# Shaping a minibinder against ribosomal silencing factor RsfS

The starting design was a 79-residue minibinder that laid an N-terminal loop and two helices against ribosomal silencing factor RsfS from Mycoplasmatota. All structures and outcomes here came from computer prediction, with nothing measured in a laboratory.

Target: MTERLNRVVETLNKLLLMDVRVFDFRGSSPFFDYQVIASGKSERQVHAAIDHLLQAFPKDEIRHIEGRDQSRWLLFDLGEIIVHVLHKDEREYYQFEKLFIGKEVVESNIKDI

Starting binder: PPSRNRPPLYPLKYALLAVDPDEVTEEIIEDIVRIAREVLTEEEREEFDRLVEENEGASPKEQLEVIMAFIDRLYEEAQ

Predicted complex (target, then binder):
């Protein structure tokens, strides 16, 4: 179980973002351990994730932030954890998590990772 | 697409890095192609479509490799 992954999930849940899903890539990707996906009902809700994640993580722990200017698909690169926050319409349209088939951590097991 | 602004290229790169080359399937390649075409500009899509056509006979692993290289090149050019 990783404290940083729990901190991401807690931050996203506090924002009441929808459909928070965690994908585990340990053993199949050399680039990161996890990707986390969540969606918001509005651009305002998606944008709020920027400030909350910046409050949850020191800037020297954030390798890259993408999407600060458009608030429809945000990416936070925290090193071993990649966080996506999308407007719900973009999430439904692109369905990019289909690329992660078989990697989802079921909700009941989040504490075990 | 739901927004007039195209989504950033960088999230697609990270999604592709998650795909295990030893587990990639034709179905996964089809999803990658669908998503990439929606993210790319018209000019980029024309080049991408040629790349996909040129590699239709390759294994899914080889197709992933060429698509990854294409996306990496576009990102480098955008900087």
């Amino acid at each position: 179980m990783t404290e940083r992954l729990n901190r991401v999930v807690e931050t996203l849940n506090k924002l009441l973002l929808m459909d928070v899903r965690v994908f585990d890539f340990r053993g199949s990707s050399p680039f990161f351990d996890y990707q986390v996906i969540a969606s918001g009902k509005s651009e305002r809700q998606v944008h709020a994730a920027i400030d909350h994640l910046l409050q949850a993580f020191p800037k020297d722990e954030i390798r890259h932030i993408e999407g600060r200017d458009q608030s429809r698909w945000l990416l936070f690169d925290l090193g071993e954890i990649i966080v996506h926050v999308l407007h719900k319409d973009e999430r439904e349209y692109y369905q990019f998590e289909k690329l992660f088939i078989g990697k989802e951590v079921v909700e009941s097991n989040i504490k075990d990772i | 697409p739901p927004s007039r602004n195209r989504p950033p290229l960088y999230p697609l790169k990270y999604a592709l890095l998650a795909v295990d080359p030893d587990e990639v399937t034709e179905e996964i390649i089809e999803d990658i192609v669908r998503i990439a075409r929606e993210v790319l500009t018209e000019e980029e899509r024309e080049e991408f479509d040629r790349l996909v056509e040129e590699n239709e006979g390759a294994s899914p692993k080889e197709q992933l490799e060429v698509i990854m290289a294409f996306i990496d090149r576009l990102y480098e050019e955008a900087q």

The binder's loop ran past target Y93 and Y94. Helix 1 crossed the target's sheet at W73 and L75 to reach the loop bearing F31 and F32, while helix 2 lay against target F96 and L99. Each step mutated the parent sequence, the best binder so far, and only improvements were carried forward.

## The two helices across the target surface

The first step was P8Q+P11F+Y14D. Binder P8 had touched target E66, and P11 target W73 and L75. Binder Y14 had lain against target F32, L75 and I82, hydrogen bonding to Q35 and D77. Predicted affinity was far lower. Q8 and F11 both met target W73, but D14 held only a bond to target Q35. A negative charge near target D77 may have been costly, as may the bulk of F11.

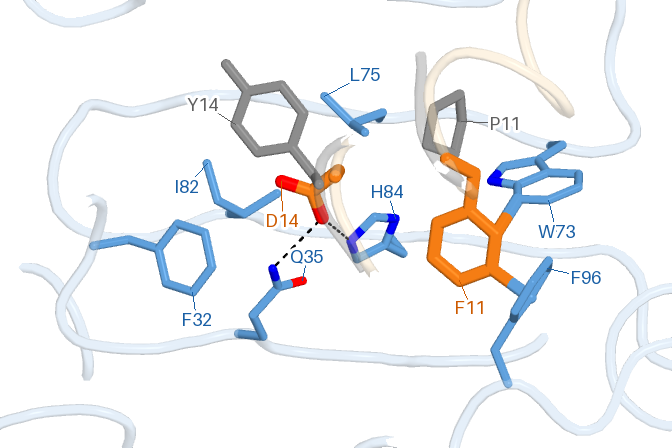
Y14D and P11F near target Q35, W73 and L75, with old side chains gray, new ones orange and target residues blue. These views use one predicted model apiece and draw its polar contacts as dashes; some don't hold up in repeat predictions, and the text doesn't count them.

L17F+A18L enlarged L17, which rested on target F31 and F32, and A18, which sat among target F25, F32 and F100. This was a much poorer predicted binder. L18 added target Q35, but F17 lost target F32 and binder D20 left target S28, suggesting crowding.

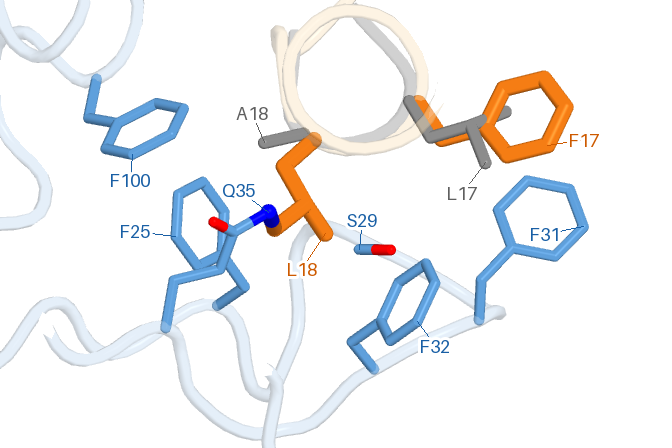
A18L and L17F beside target F25, F31, F32 and F100.

Before Y10H+I35M+E38M, Y10 had contacted target H64, E66 and L75, I35 target F96 and L99, and E38 target Y93 and Y94. The variant was expected to be a weaker binder. H10 hydrogen bonded to target H64 and E66 but left L75, and the methionines kept their packing without E38's hydrogen bond to target Y93. Either loss could have mattered.

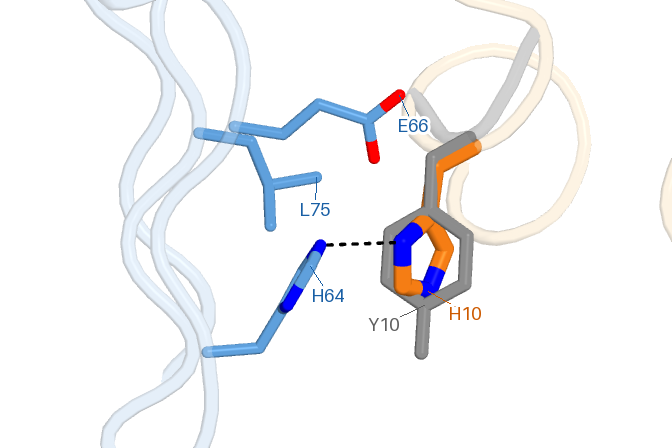
Y10H with target H64, E66 and L75.

L17A+E23A+I28L altered the leucine on target F31 and F32, a glutamate salt-bridged to target K103, and an isoleucine grazing target L99. Predicted affinity was higher, and this became the parent sequence. The salt bridge disappeared, but A17 kept both phenylalanines and gained a backbone hydrogen bond to target S29, while L28 settled on target L99. A smaller residue 17 probably let the helix sit closer.

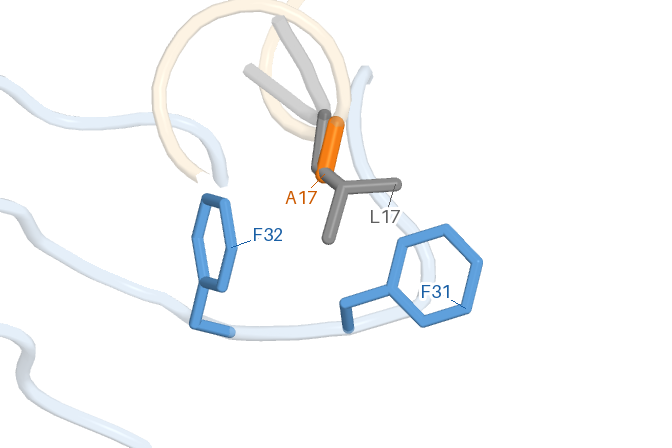
L17A against target F31 and F32.

Next came A18G+I35V+V39M. A18 had faced target F25, F32 and F100, I35 target F96 and L99, and V39 target Y94. The result was a better predicted binder, and all three mutations were kept. G18 traded its packing for a backbone hydrogen bond to target S28, V35 retained target L99, and M39 extended to target W73. Closer backbone approach or methionine's reach may have supplied the gain.

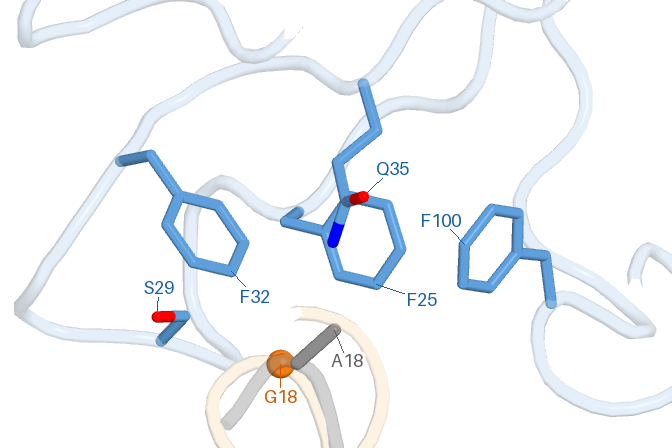
A18G among target F25, S29, F32 and F100.

In P7R+P11M+D20E, P7 had leaned on target Y94, P11 on target W73 and F96, and D20 on target S28. Predicted affinity was much lower. E20 formed a salt bridge with target K103, but R7 found no lasting partner, M11 shifted from target F96 toward L75 and H84, and binder Y10 lost a bond to the backbone of target W73. The rigid prolines may have been positioning helix 1.

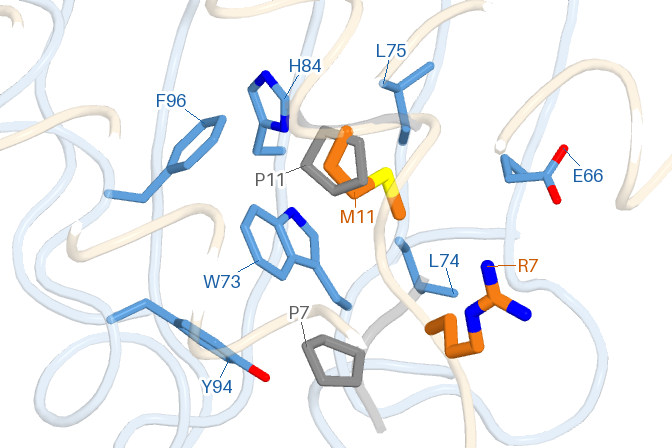
P11M and P7R near target W73, H84, Y94 and F96.

L12W+D31V changed residues at the margin: L12 had skimmed target F96 and L99, and D31 target K98 and L99. A far weaker binder was expected. W12 met target L99 and V31 target K98, while binder Y75 lost its hydrogen bond to target E66. These contacts did not readily explain so large a drop.

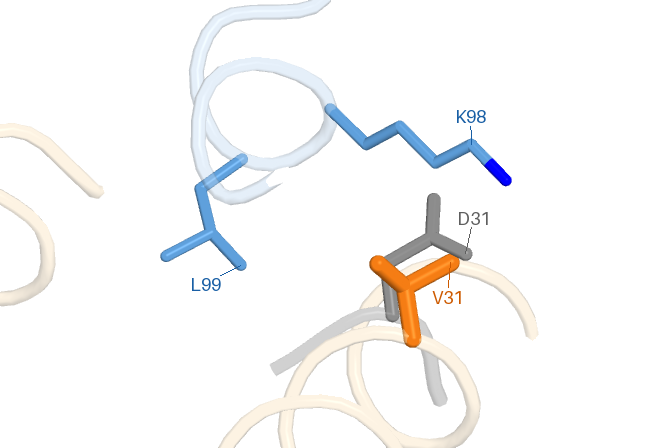
D31V beside target K98 and L99.

## The N-terminal loop and the flanking helix contacts

P1Y+D31Q+E38I replaced P1, on target Y93, the lightly engaged D31, and E38, hydrogen bonded to that same tyrosine. It gave a much poorer predicted binder. Q31 reached target K98, but Y1 and binder P2 came away from the target, and I38 packed without the hydrogen bond. A loosened hold around target Y93 was a plausible cause.

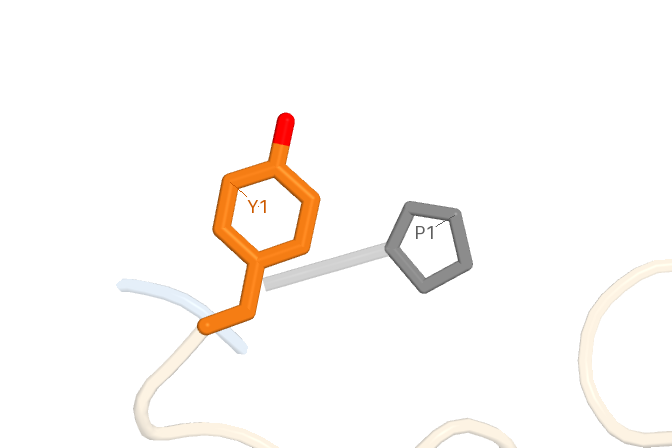
P1Y, with the old binder overlaid on the new pose and no target residue near enough to draw.

In P2S+A17L, P2 had nestled against target D89, E90 and Y93, and A17 against target S29, F31 and F32. Predicted affinity was lower. L17 preserved alanine's contacts, whereas S2 and binder P1 both disengaged, making the lost proline the likelier cause.

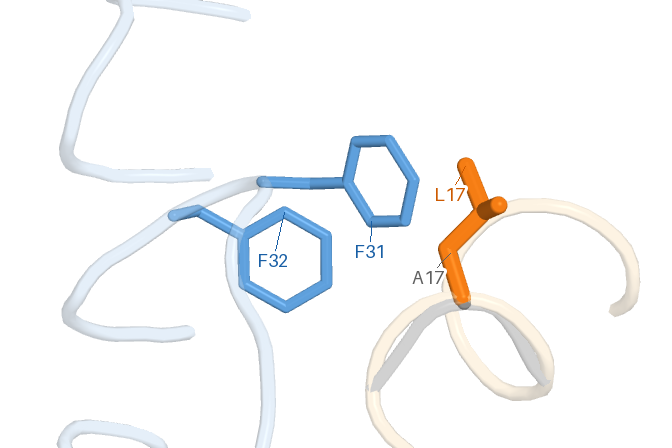
A17L against target F31 and F32.

S3V+Y10W+L28A followed. S3 had brushed target R72 and E90, Y10 had covered target E66 and L75 while bonding to Q70 and the W73 backbone, and L28 had touched target L99. The variant was expected to be a much weaker binder. W10 bonded to target E66 instead, V3 and A28 held nothing steadily, and binder P1 and P2 lost packing. The damage may have been cumulative.

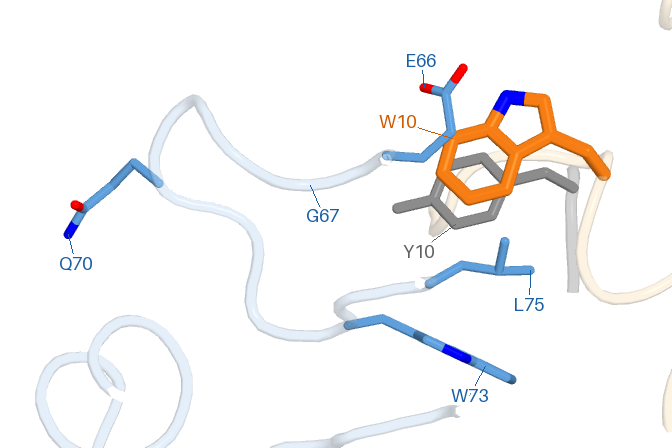
Y10W among target E66, Q70, W73 and L75.

P2V+Y75T replaced the proline on target D89, E90 and Y93 and the helix 4 tyrosine bonded to target E66. Predicted affinity was far lower. Neither replacement engaged the target, and binder Y10 slipped off target W73 and L75. Threonine was presumably too short to stand in for tyrosine.

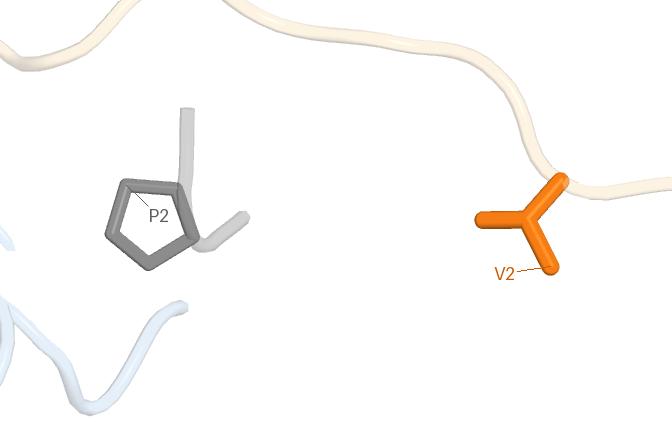
P2V, with the old binder superimposed on the new pose and no target residue within drawing range.

## Around the target's phenylalanine loop and L99

Before A17S+L28H+Y75V, A17 had contacted target S29, F31 and F32, L28 target L99, and Y75 target E66. This was a poorer predicted binder. H28 bonded to the backbone of target L99, but S17 kept only target F31 and V75 had no stable partner. Binder Y10 again lost target W73 and L75, suggesting that binder Y75 helped to seat it.

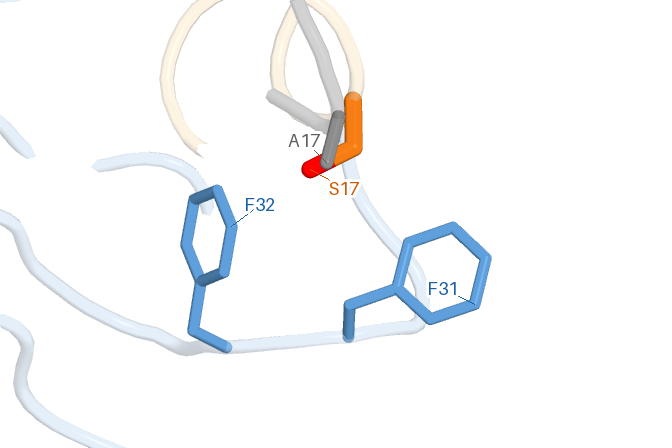
A17S beside target F31 and F32.

A17Y+G18H+M39Y put rings in place of A17 and G18, whose backbones bonded to target S29 and S28, and M39, which lay on target W73 and Y94. Predicted affinity was much lower. All three rings found aromatic partners, and H18 bonded to the backbone of target L99, yet the bonds to the serines vanished. Bulk probably held helix 1 away from that loop.

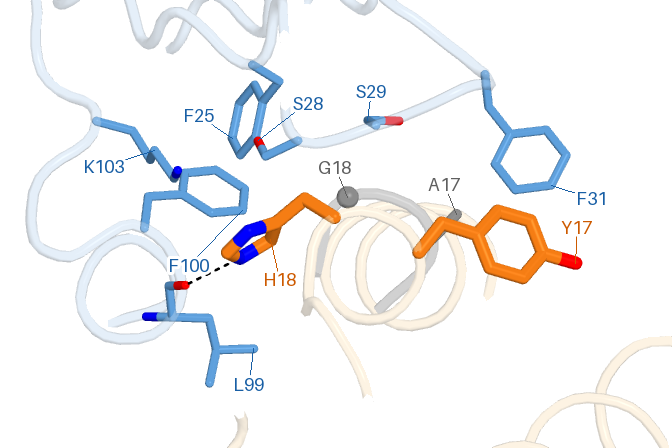
G18H and A17Y near target S28, S29, F31 and L99.

Y14N+L28K changed the tyrosine contacting target Q35, L75, D77 and I82 and the leucine on target L99. The variant was expected to be a stronger binder and became the parent sequence. N14 hydrogen bonded to target Q35 and touched F32 and I82, while K28 bonded to the backbone of target L99. Binder Y10 took over the bond to target D77, although binder A17 lost target S29 and F32. Neutral asparagine may have suited this acidic neighborhood better than aspartate had, but neither was tested alone.

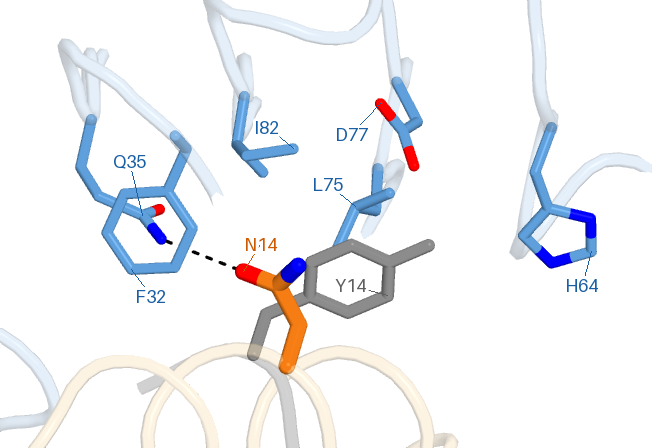
Y14N among target F32, Q35, D77 and I82.

In P2I+G18A, P2 had still rested on target D89, E90 and Y93, while G18 had only grazed target S28, S29 and F32. Predicted affinity was lower. A18 gained packing with target F32, but I2 and binder P1 detached. Proline's ring seemed to offer something that hydrophobicity alone did not.

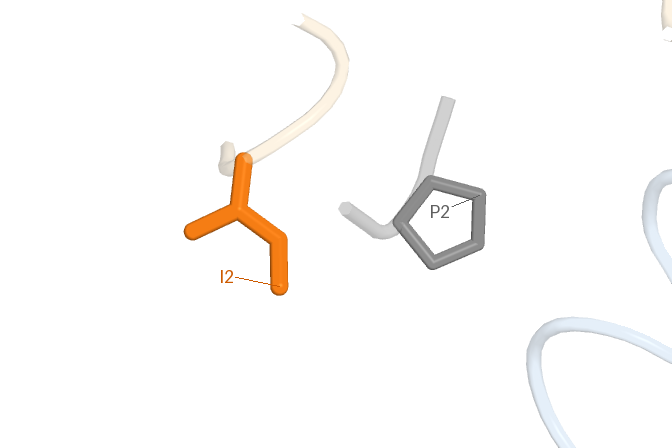
P2I, with the old binder laid over the new pose and no target residue close enough to show.

## The center of the interface

P11G+L12R+E38R altered P11, seated on target W73, L75 and F96, the marginal L12, and E38, bonded to target Y93. A far poorer predicted binder resulted. R38 bonded to target Q95 instead, R12 had no steady partner, and G11 scarcely reached the sheet. Glycine likely left a hydrophobic patch uncovered and loosened the helix.

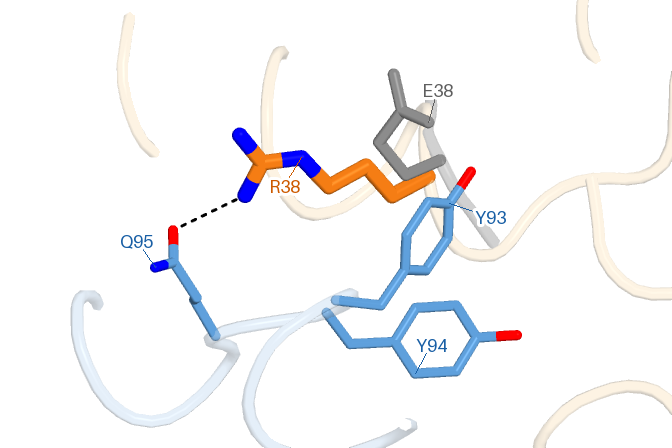
E38R beside target Y93, Y94 and Q95.

Before Y10L+I32Y+V35R, Y10 had contacted target H64, E66, L75 and D77, I32 target L99, and V35 target F96 and L99. Predicted affinity was much lower. Y32 kept its partner, but L10 lost target H64 and D77, R35 moved from target F96 to K98, and binder N14 lost target Q35 and I82. The missing hydroxyl and the pairing of positive charges could both have contributed.

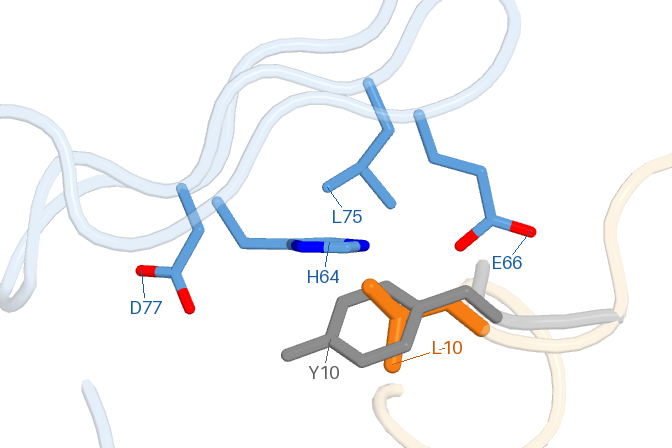
Y10L with target H64, E66, L75 and D77.

S3N+L12F+M39Q changed the lightly engaged S3 and L12, along with M39, which spanned target W73, Y94 and F96. The variant was expected to be a far weaker binder. Its placement was too uncertain for contacts to be read, so a mismatch between polar glutamine and the aromatic patch remained conjecture.

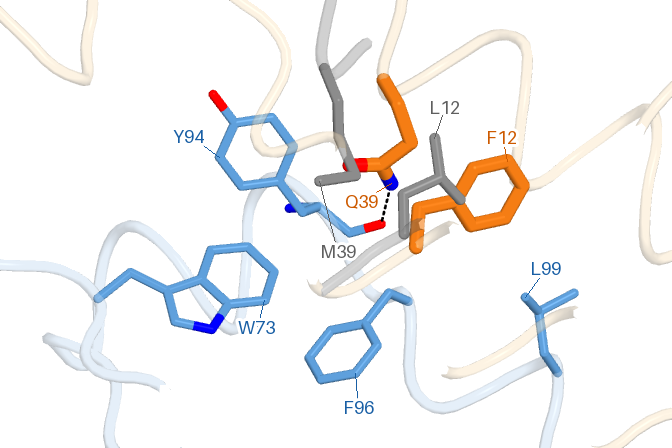
M39Q and L12F near target W73, Y94, F96 and L99.

## The whole interface

The best design combined L17A+E23A+I28L, A18G+I35V+V39M and Y14N+L28K. It was a far better predicted binder than the starting design, with a confidently modelled interface.

Final binder: PPSRNRPPLYPLKNALAGVDPDAVTEEKIEDIVRVAREMLTEEEREEFDRLVEENEGASPKEQLEVIMAFIDRLYEEAQ

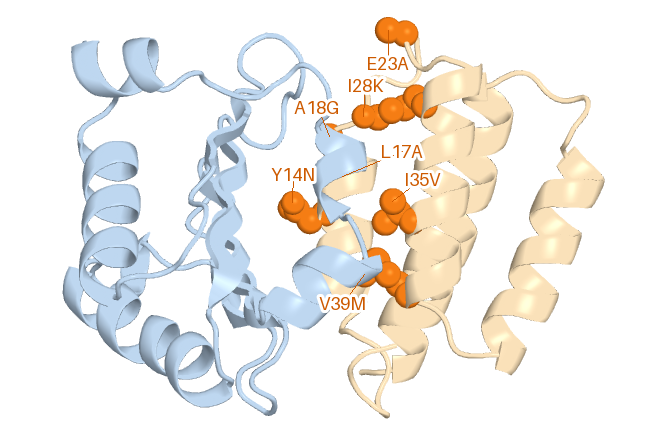
The final complex, with the target pale blue, the binder pale orange and side chains that differ from the start as orange spheres.

Because mutations came in groups, each positional preference was an inference. The predictions favored binder prolines at 1, 2, 7 and 11, running from target Y93 to W73. Across the sheet, they favored tyrosine at binder position 10, able both to pack and to bond to target D77, and a neutral hydrogen bonding residue at 14 facing target Q35. Binder positions 17 and 18 did best as alanine and glycine, leaving room for the target's phenylalanine loop.

On helix 2, the predictions favored aliphatic or methionine side chains at 32, 35 and 39 over target L99, F96 and W73, with binder K28 bonding to the backbone of target L99 and binder E38 to target Y93. They disfavored designs that replaced the binder's interface prolines or Y75, added bulk at 12, 17 or 18, or placed like charges near target D77 or K98.